# Design review: an antibody Fv against a DUF1573 domain-containing protein

Target, a DUF1573 domain-containing protein: MKKLLLLGLILFAGANLAKAQSAEFKFEKEVHDFGKIKEGVVATYDFKFTNVGDEPLIITNVTAPCGCTVPKWTKEPVKKGETGIVTVSYNSAGRPMPFNKNVTITSNTKTPTKVLYIKGEVEPATKPAGK

Starting Fv, numbered sequentially along each chain: VH: QVQLQQSGAELVKPGASVKLSCKASGYDLNDGAMYWVKQRPGQGLEWIGEIIPVIDHANFNEKFKSKATLTVDKSSSTAYMQLSSLTSEDSAVYYCTRNAYDMYWGQGTLVTVSA VL: DIQMTQSPASLSVSVGETVTITCRASENIDDFLAWYQQKQGKSPQLLVYATSYLADGVPSRFSGSGSGTQYSLKINSLQSEDFGSYYCQHNYDRPVTFGGGTKLEIK

The predicted pose of the binder on its target:
């Protein structure tokens, strides 16, 4: 009886300590499909999140794998229960092919490296190249 | 038809600033990025930076980050580049170009910095 | 920064010859490469984008190829109107950079 109660107390205390000192993302959506877009469009999507953790959420950086993808994000600390945005844009100019791109969010959350995805298909402009 | 009409030639003194304009017609500025490119006489092309109007964001070549400021006035469909603290090294033709597969270029603006 | 090494720096050739201009990127640019022609006193004009897509109105004697770090522009049966300067450009990452250029002179 005493040994089972002691083991339960240790596990509970350990879990509570880890949870009590962090910010935490909750995204409505982590993948966005633009579908078919015309070549030349800068397609943009706002990934909205809520801070469901106990500390203010700070995004320190958002990076992309190429210049084709441009992130913009909430710079201010996001308080507990409040929302922030990571905007991701894809410039389809000169890129007449399907895409699947990511952005990597660095933050003070329990998921210090969080990844979001965008995808779509690019329709060549109405003036197709001489192919 | 897409057109990019750039402002006229500038003759300016060292230490001054100049603001160049690039008026777009035939497309919506929000449909792409605008590049700015420098070409000194007898030399190649240098990318200064870009402005992405739909998200109100600019990216710069680090070489030009303290030299150039990029803005847009969406109501007039006009992009602007301001060059500050001009020196003789800034004497060049400056192009605006739409970053699209059809890559429309303005006619260029000659800036001459002369004491 | 991704450096674009373009060669040759200049060529003097006759009408009807075939010319190849090369461009080497210092790292992979994933086919995000364009070629421009610039006539003296004019703005650059797009020839090829995404390595091999020919821009509207560009004659079929122009072609682009390559992958990874190695790219080429080929001009078959060179015409007198083809003289000028040629530049490669990547838009894979920032800063966007251009090759040093190739001056093509026609005899």
């Amino acid at each position: 009886m005493k040994k089972l109660l002691l083991l339960g107390l240790i596990l509970f205390a350990g879990a509570n300590l880890a949870k009590a000192q962090s910010a935490e993302f909750k995204f409505e959506k982590e993948v966005h499909d633009f579908g078919k877009i015309k070549e030349g469009v800068v397609a943009t999507y706002d990934f909205k999140f809520t801070n469901v953790g106990d500390e203010p959420l700070i995004i320190t950086n958002v990076t992309a794998p190429c210049g084709c993808t441009v992130p913009k994000w909430t710079k201010e600390p996001v308080k507990k229960g409040e929302t922030g945005i990571v905007t991701v844009s894809y410039n389809s100019a000169g890129r007449p092919m399907p895409f699947n791109k990511n952005v990597t969010i660095t933050s003070n959350t329990k998921t210090p490296t969080k990844v979001l995805y965008i995808k779509g298909e690019v329709e060549p402009a109405t003036k197709p190249a001489g192919k | 038809q897409v057109q990019l009409q750039q402002s006229g030639a500038e003759l300016v003194k060292p230490g001054a600033s100049v603001k160049l304009s690039c008026k777009a017609s035939g497309y919506d500025l929000n449909d792409g990025a605008m590049y700015w490119v420098k070409q000194r006489p007898g030399q190649g092309l240098e990318w200064i930076g870009e402005i992405i109007p739909v998200i109100d964001h600019a990216n710069f070549n680090e070489k030009f980050k303290s030299k150039a400021t990029l803005t847009v006035d969406k109501s007039s469909s006009t992009a602007y580049m301001q060059l500050s603290s001009l020196t003789s090294e800034d004497s060049a033709v400056y192009y605006c170009t739409r970053n699209a597969y059809d890559m429309y270029w303005g006619q260029g603006t000659l800036v001459t910095v002369s004491a | 920064d991704i450096q674009m090494t373009q060669s040759p720096a200049s060529l003097s050739v006759s009408v009807g010859e075939t010319v190849t201009i090369t461009c080497r990127a210092s790292e992979n640019i994933d086919d995000f490469l364009a070629w421009y022609q610039q006539k003296q006193g004019k703005s650059p004009q797009l020839l090829v984008y995404a390595t091999s897509y020919l821009a509207d109105g560009v004659p079929s004697r122009f072609s682009g190829s390559g992958s990874g770090t190695q790219y080429s522009l080929k001009i078959n049966s060179l015409q007198s109107e083809d003289f000028g300067s040629y530049y490669c450009q990547h838009n894979y990452d920032r800063p966007v950079t251009f090759g040093g250029g190739t001056k093509l002179e026609i005899k």

The structures and binding outcomes described here were all predicted by computation, and none was measured.

## Variant 1: VL Y53I

VL Y53I replaced a CDR-L2 tyrosine whose contacts were unknown, since the starting design could not be placed reliably on the target. Predicted binding was essentially unchanged. The isoleucine only grazed target P96, probably too lightly to matter, and the start remained the working design.

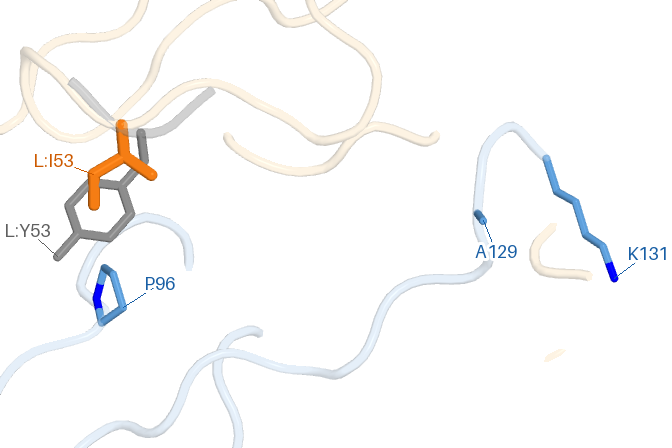
VL Y53I is shown with target P96, A129 and K131, with the old side chain gray, the new one orange and target residues blue. These views use one predicted model apiece and draw its polar contacts as dashes; a bond that most other predictions lack is treated as absent in the text.

## Variant 2: VH Y101E

VH Y101E put an acid in place of a CDR-H3 tyrosine, likewise without assignable contacts. The variant was a poorer predicted binder and was dropped. Its placement was also uncertain, so no contact could explain the loss.

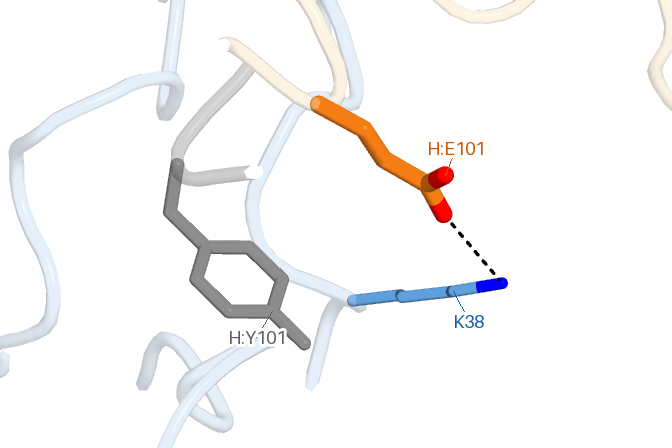
VH Y101E is shown with target K38, with the old binder laid onto the new pose.

## Variant 3: VH G32Y

VH G32Y added an aromatic side chain in CDR-H1, where the glycine had no established partner. The result was a large predicted gain, and this became the working design. The tyrosine lay against target G40 and V41. Glycine leaves its backbone accessible to a flat ring, and covering that patch may have helped settle the Fv into a defined position.

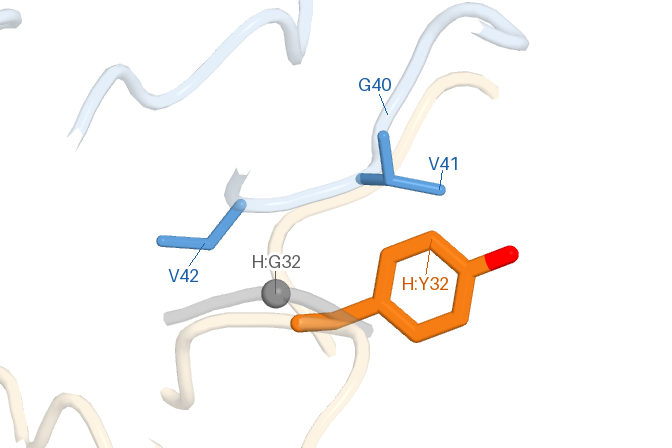
VH G32Y is shown with target G40, V41 and V42.

## Variant 4: VH D31K, VH A100G and VL F32I

VH D31K changed a CDR-H1 residue that shared a backbone hydrogen bond with target V42. VH A100G trimmed a CDR-H3 alanine that brushed target G40 and A93, and VL F32I replaced a CDR-L1 ring resting on target R95 and M97. Together the edits were predicted to be helpful, and all were carried forward.

VH K31 kept the backbone bond, VH G100 had no persistent contact, and VL I32 retained only target R95. Elsewhere, VH I55 met target S89, while VL N91 lost its hydrogen bond to the backbone of target A93. These shifts did not clearly explain the gain, and no single edit could be credited.

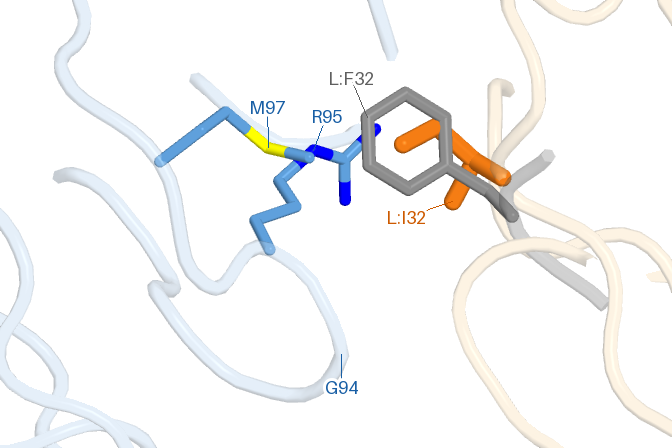
VL F32I is shown with target G94, R95 and M97.

## Variant 5: VH I52L

VH I52L moved the branch point of a CDR-H2 side chain that touched target V70. Predicted binding held level, and the edit was not kept. Leucine still reached V70, although contacts of VH V54 with target T44 and VH I55 with target S89 disappeared. Either aliphatic shape apparently suited the target's valine.

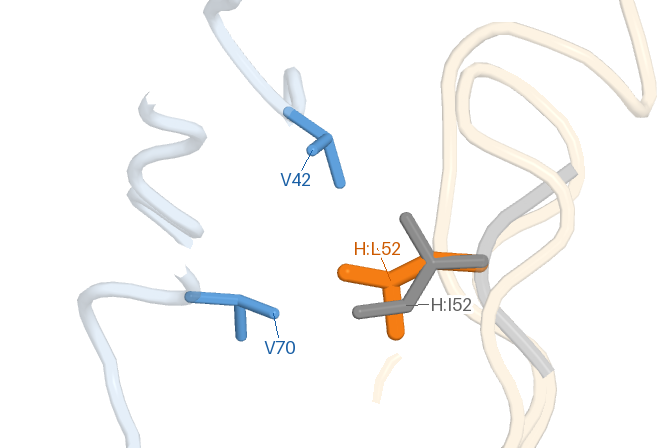
VH I52L is shown with target V42 and V70.

## Variant 6: VL Y92F

VL Y92F removed the hydroxyl from a CDR-L3 residue hydrogen-bonded, backbone to backbone, with target G67. The edit was predicted to be harmless, and the working design stood. The phenylalanine's backbone bonded to target R95 instead. With both bonds using the binder's main chain, the hydroxyl seemed dispensable.

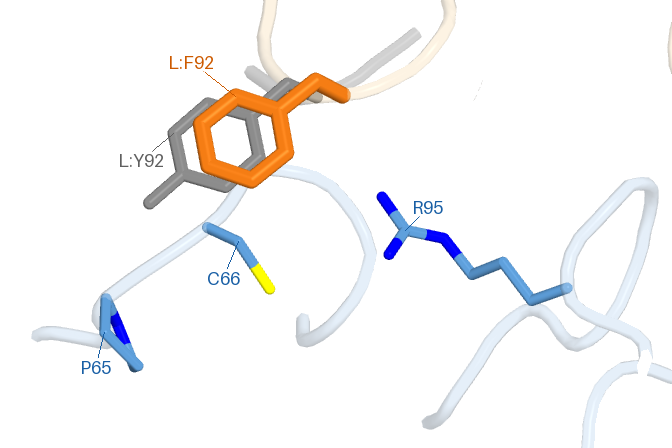
VL Y92F is shown with target P65, C66 and R95.

## Variant 7: VH Y101P

VH Y101P introduced proline into CDR-H3, where the tyrosine had no consistent partner in the working design. There was neither a clear predicted gain nor a loss, so tyrosine stayed. Proline sat against target E39 and A125, but those added contacts apparently brought no net benefit.

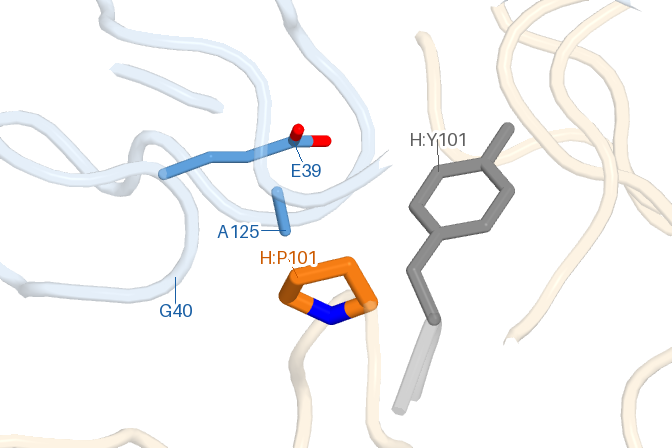
VH Y101P is shown with target E39, G40 and A125, with the old binder laid onto the new pose.

## Variant 8: VH Y32V, VH V54N and VH M103Q

VH Y32V shrank the side chain covering target G40 and V41. VH V54N put a polar group where a CDR-H2 valine met target V42 and T44, and VH M103Q altered a CDR-H3 residue without stable contacts. The combination was predicted to be harmful and was discarded.

The new contacts were all faint: VH V32 with target G40 and V42, VH N54 with target V42 and T44, and VH Q103 with target K127 and P128. Looser nonpolar packing was a plausible cause, though the edits were not tested separately.

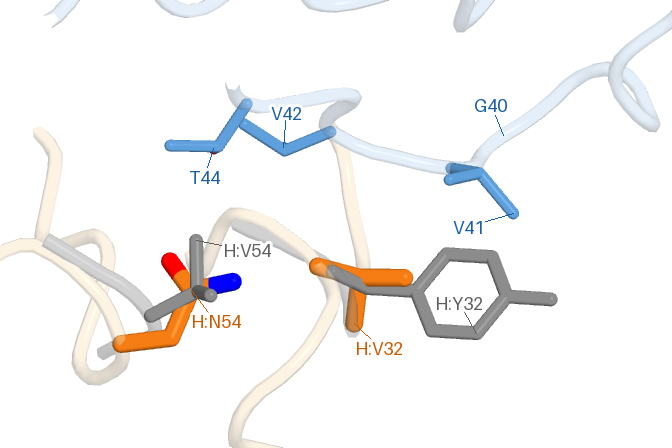
VH Y32V and VH V54N are shown with target G40, V41, V42 and T44.

## Variant 9: VL Y53N, VL N91Y and VL Y92G

VL Y53N removed a ring that now lay on target P96. In CDR-L3, VL N91Y and VL Y92G changed residues whose backbones bonded to target R95 and G67, respectively. A large predicted loss followed, and none of the edits was kept.

Both backbone bonds survived. VL Y91 also pressed against target G94 and hydrogen-bonded to its backbone, and VL D56 reached target T126. However, VL N53 had no lasting contact, and VL A50 lost target P96 too. Uncovering that proline may have outweighed the additions, but a bulkier residue at VL 91 or a more flexible one at VL 92 could also have been responsible.

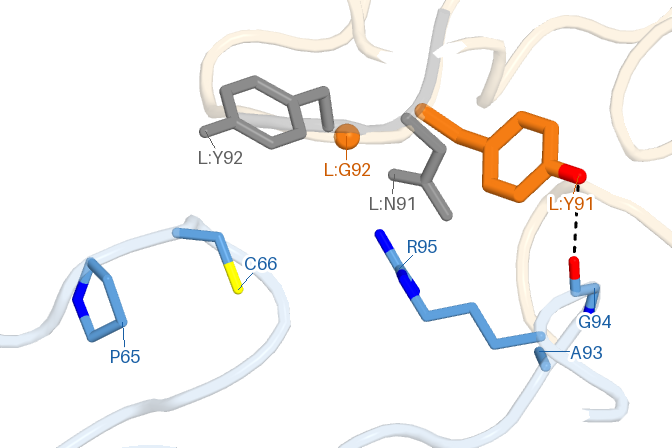
VL Y92G and VL N91Y are shown with target P65, C66, A93, G94 and R95.

## Variant 10: VH Y32W

VH Y32W enlarged the ring over target G40 and V41. This made a poorer predicted binder, so tyrosine was retained. Tryptophan touched the same residues, leaving the loss unexplained by contacts alone. Its larger ring may have fitted the patch less well.

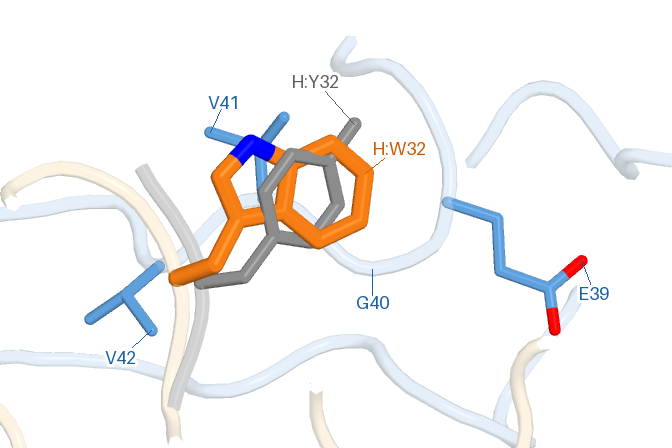
VH Y32W is shown with target E39, G40, V41 and V42.

## Variant 11: VH Y104F, VL Y49L and VL R94K

VH Y104F changed a CDR-H3 residue with no regular partner, VL Y49L a framework residue against target E39, G94 and P96, and VL R94K a CDR-L3 residue against target G67. The variant was a comparable predicted binder and was not adopted.

VH F104 remained unengaged, VL K94 kept target G67, and VL L49 held only target G94. Losing part of the coverage of target P96 thus seemed tolerable, perhaps because VL Y53 was still present.

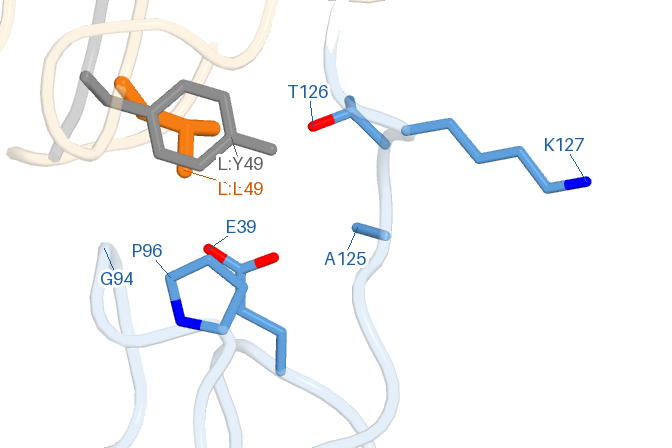
VL Y49L is shown with target E39, G94, P96 and A125 through K127.

## Variant 12: VH N99P

VH N99P placed proline at a CDR-H3 position touching target A93. It produced a predicted gain and joined the working design.

Proline kept that contact, while the surroundings shifted. Target K38 gained a hydrogen bond from VH Y32 and packing from VH Y101, though it also came near the like-charged VH R98. Contacts of VH V54 with target V42, VH I55 with target S89 and VL Y49 with target G94 were lost. Because proline restricts the backbone, it may have favored a loop shape that engaged target K38.

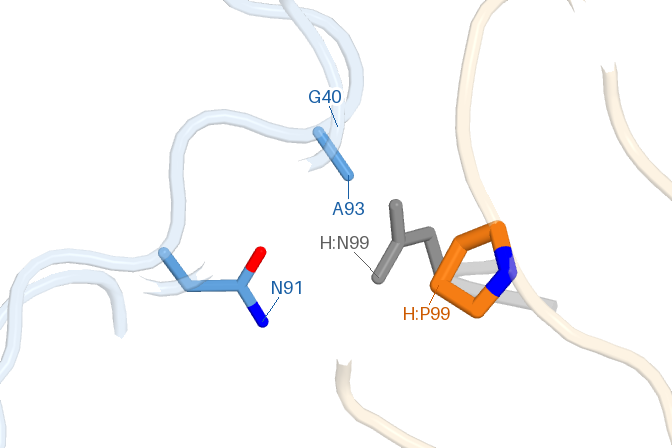
VH N99P is shown with target G40, N91 and A93.

## Variant 13: VL N91D

VL N91D replaced an asparagine that bonded to the backbone of target A93 and, through its own backbone, to target R95. Predicted binding hardly moved, and the working design was unchanged.

Aspartate, lacking the amide donor, kept only the R95 bond. Target K38 lost its hydrogen bond to VH Y32 and its salt bridge to VH D102, but was also no longer close to VH R98. New hydrogen bonds joined VH Y35 to target N91, and VL Y49 and the VL L54 backbone to target T126. These changes may have cancelled out.

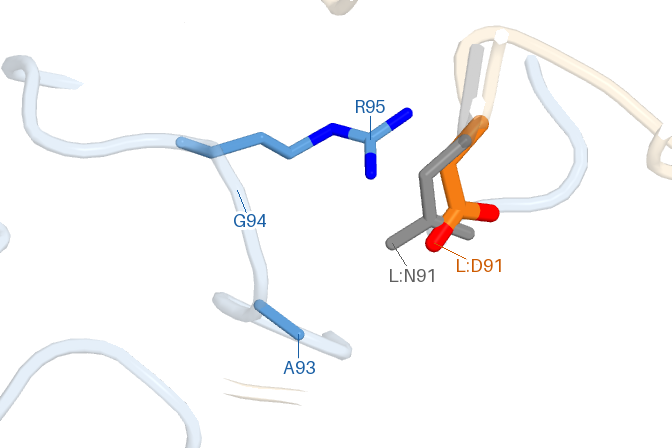
VL N91D is shown with target A93, G94 and R95.

## Variant 14: VH I52L

VH I52L was applied to the updated working design, where the isoleucine contacted target V42. The edit was again predicted to be harmless and was left out. Leucine spanned target V42 and V70, reinforcing the inference that either hydrophobic side chain served here.

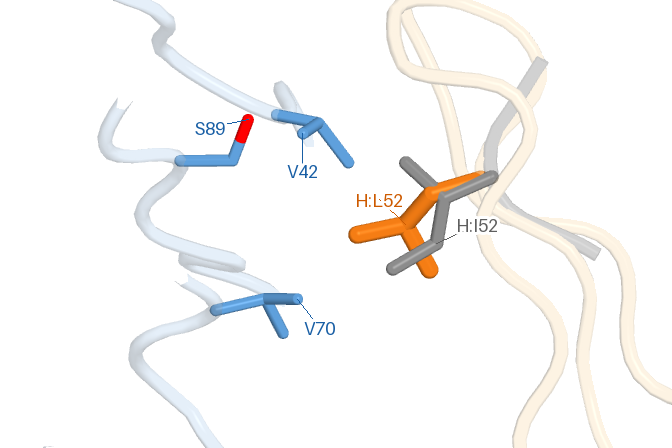
VH I52L is shown with target V42, V70 and S89.

## Variant 15: VH Y101E

VH Y101E now replaced a tyrosine that lay against target K38, E39 and A125 and bonded to E39 through its backbone. This time the predicted effect was neutral, and tyrosine stayed. Glutamate preserved the backbone bond but lost the packing and brought its negative charge near target E39. That tolerance suggested the side chain contributed little in this setting, although the same edit had been a predicted loss in the starting design.

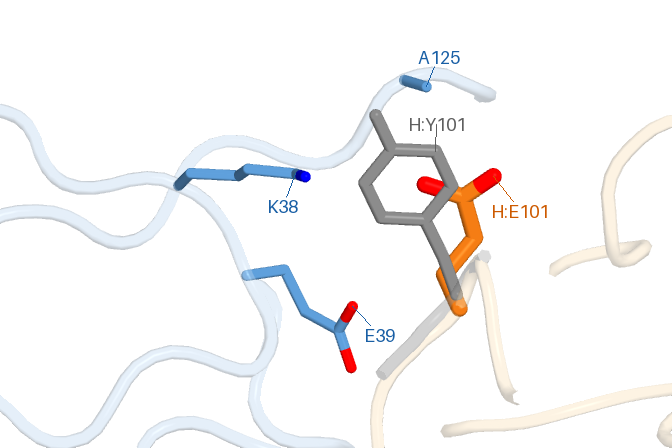
VH Y101E is shown with target K38, E39 and A125.

## Final design: VH D31K, G32Y, N99P and A100G with VL F32I

Variant 12 was the best overall, a far better predicted binder than the start, with a confidently modelled interface.

Final sequence: VH: QVQLQQSGAELVKPGASVKLSCKASGYDLNKYAMYWVKQRPGQGLEWIGEIIPVIDHANFNEKFKSKATLTVDKSSSTAYMQLSSLTSEDSAVYYCTRPGYDMYWGQGTLVTVSA VL: DIQMTQSPASLSVSVGETVTITCRASENIDDILAWYQQKQGKSPQLLVYATSYLADGVPSRFSGSGSGTQYSLKINSLQSEDFGSYYCQHNYDRPVTFGGGTKLEIK

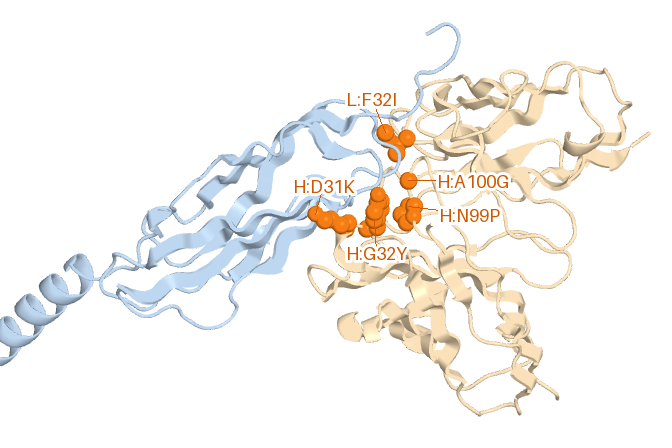
The whole final complex is shown with the target pale blue, the binder pale orange and side chains that differ from the start as orange spheres.

## What the predictions favored

The clearest preferences were tyrosine at VH 32, covering target G40 and V41 and hydrogen-bonding to K38, and proline at VH 99, beside target A93. VH K31, VH G100 and VL I32 were favored as a set.

Around these, the preferred model placed aliphatic VH I52, V54 and I55 on target V42, T44 and V70, and acidic VH D102 against target K38. VL Y49, A50 and Y53 covered target P96, a natural partner for aromatic rings, while CDR-L3 hydrogen-bonded to target G67, A93 and R95. Leucine at VH 52, aspartate at VL 91 and phenylalanine at VL 92 were tolerated, and tolerance at VH 101 depended on the rest of the design.

The predictions argued against glycine or tryptophan at VH 32, against combining VH Y32V, V54N and M103Q, and strongly against combining VL Y53N, N91Y and Y92G. Both combinations gave up packing on nonpolar parts of the target, and their new contacts did not appear to compensate.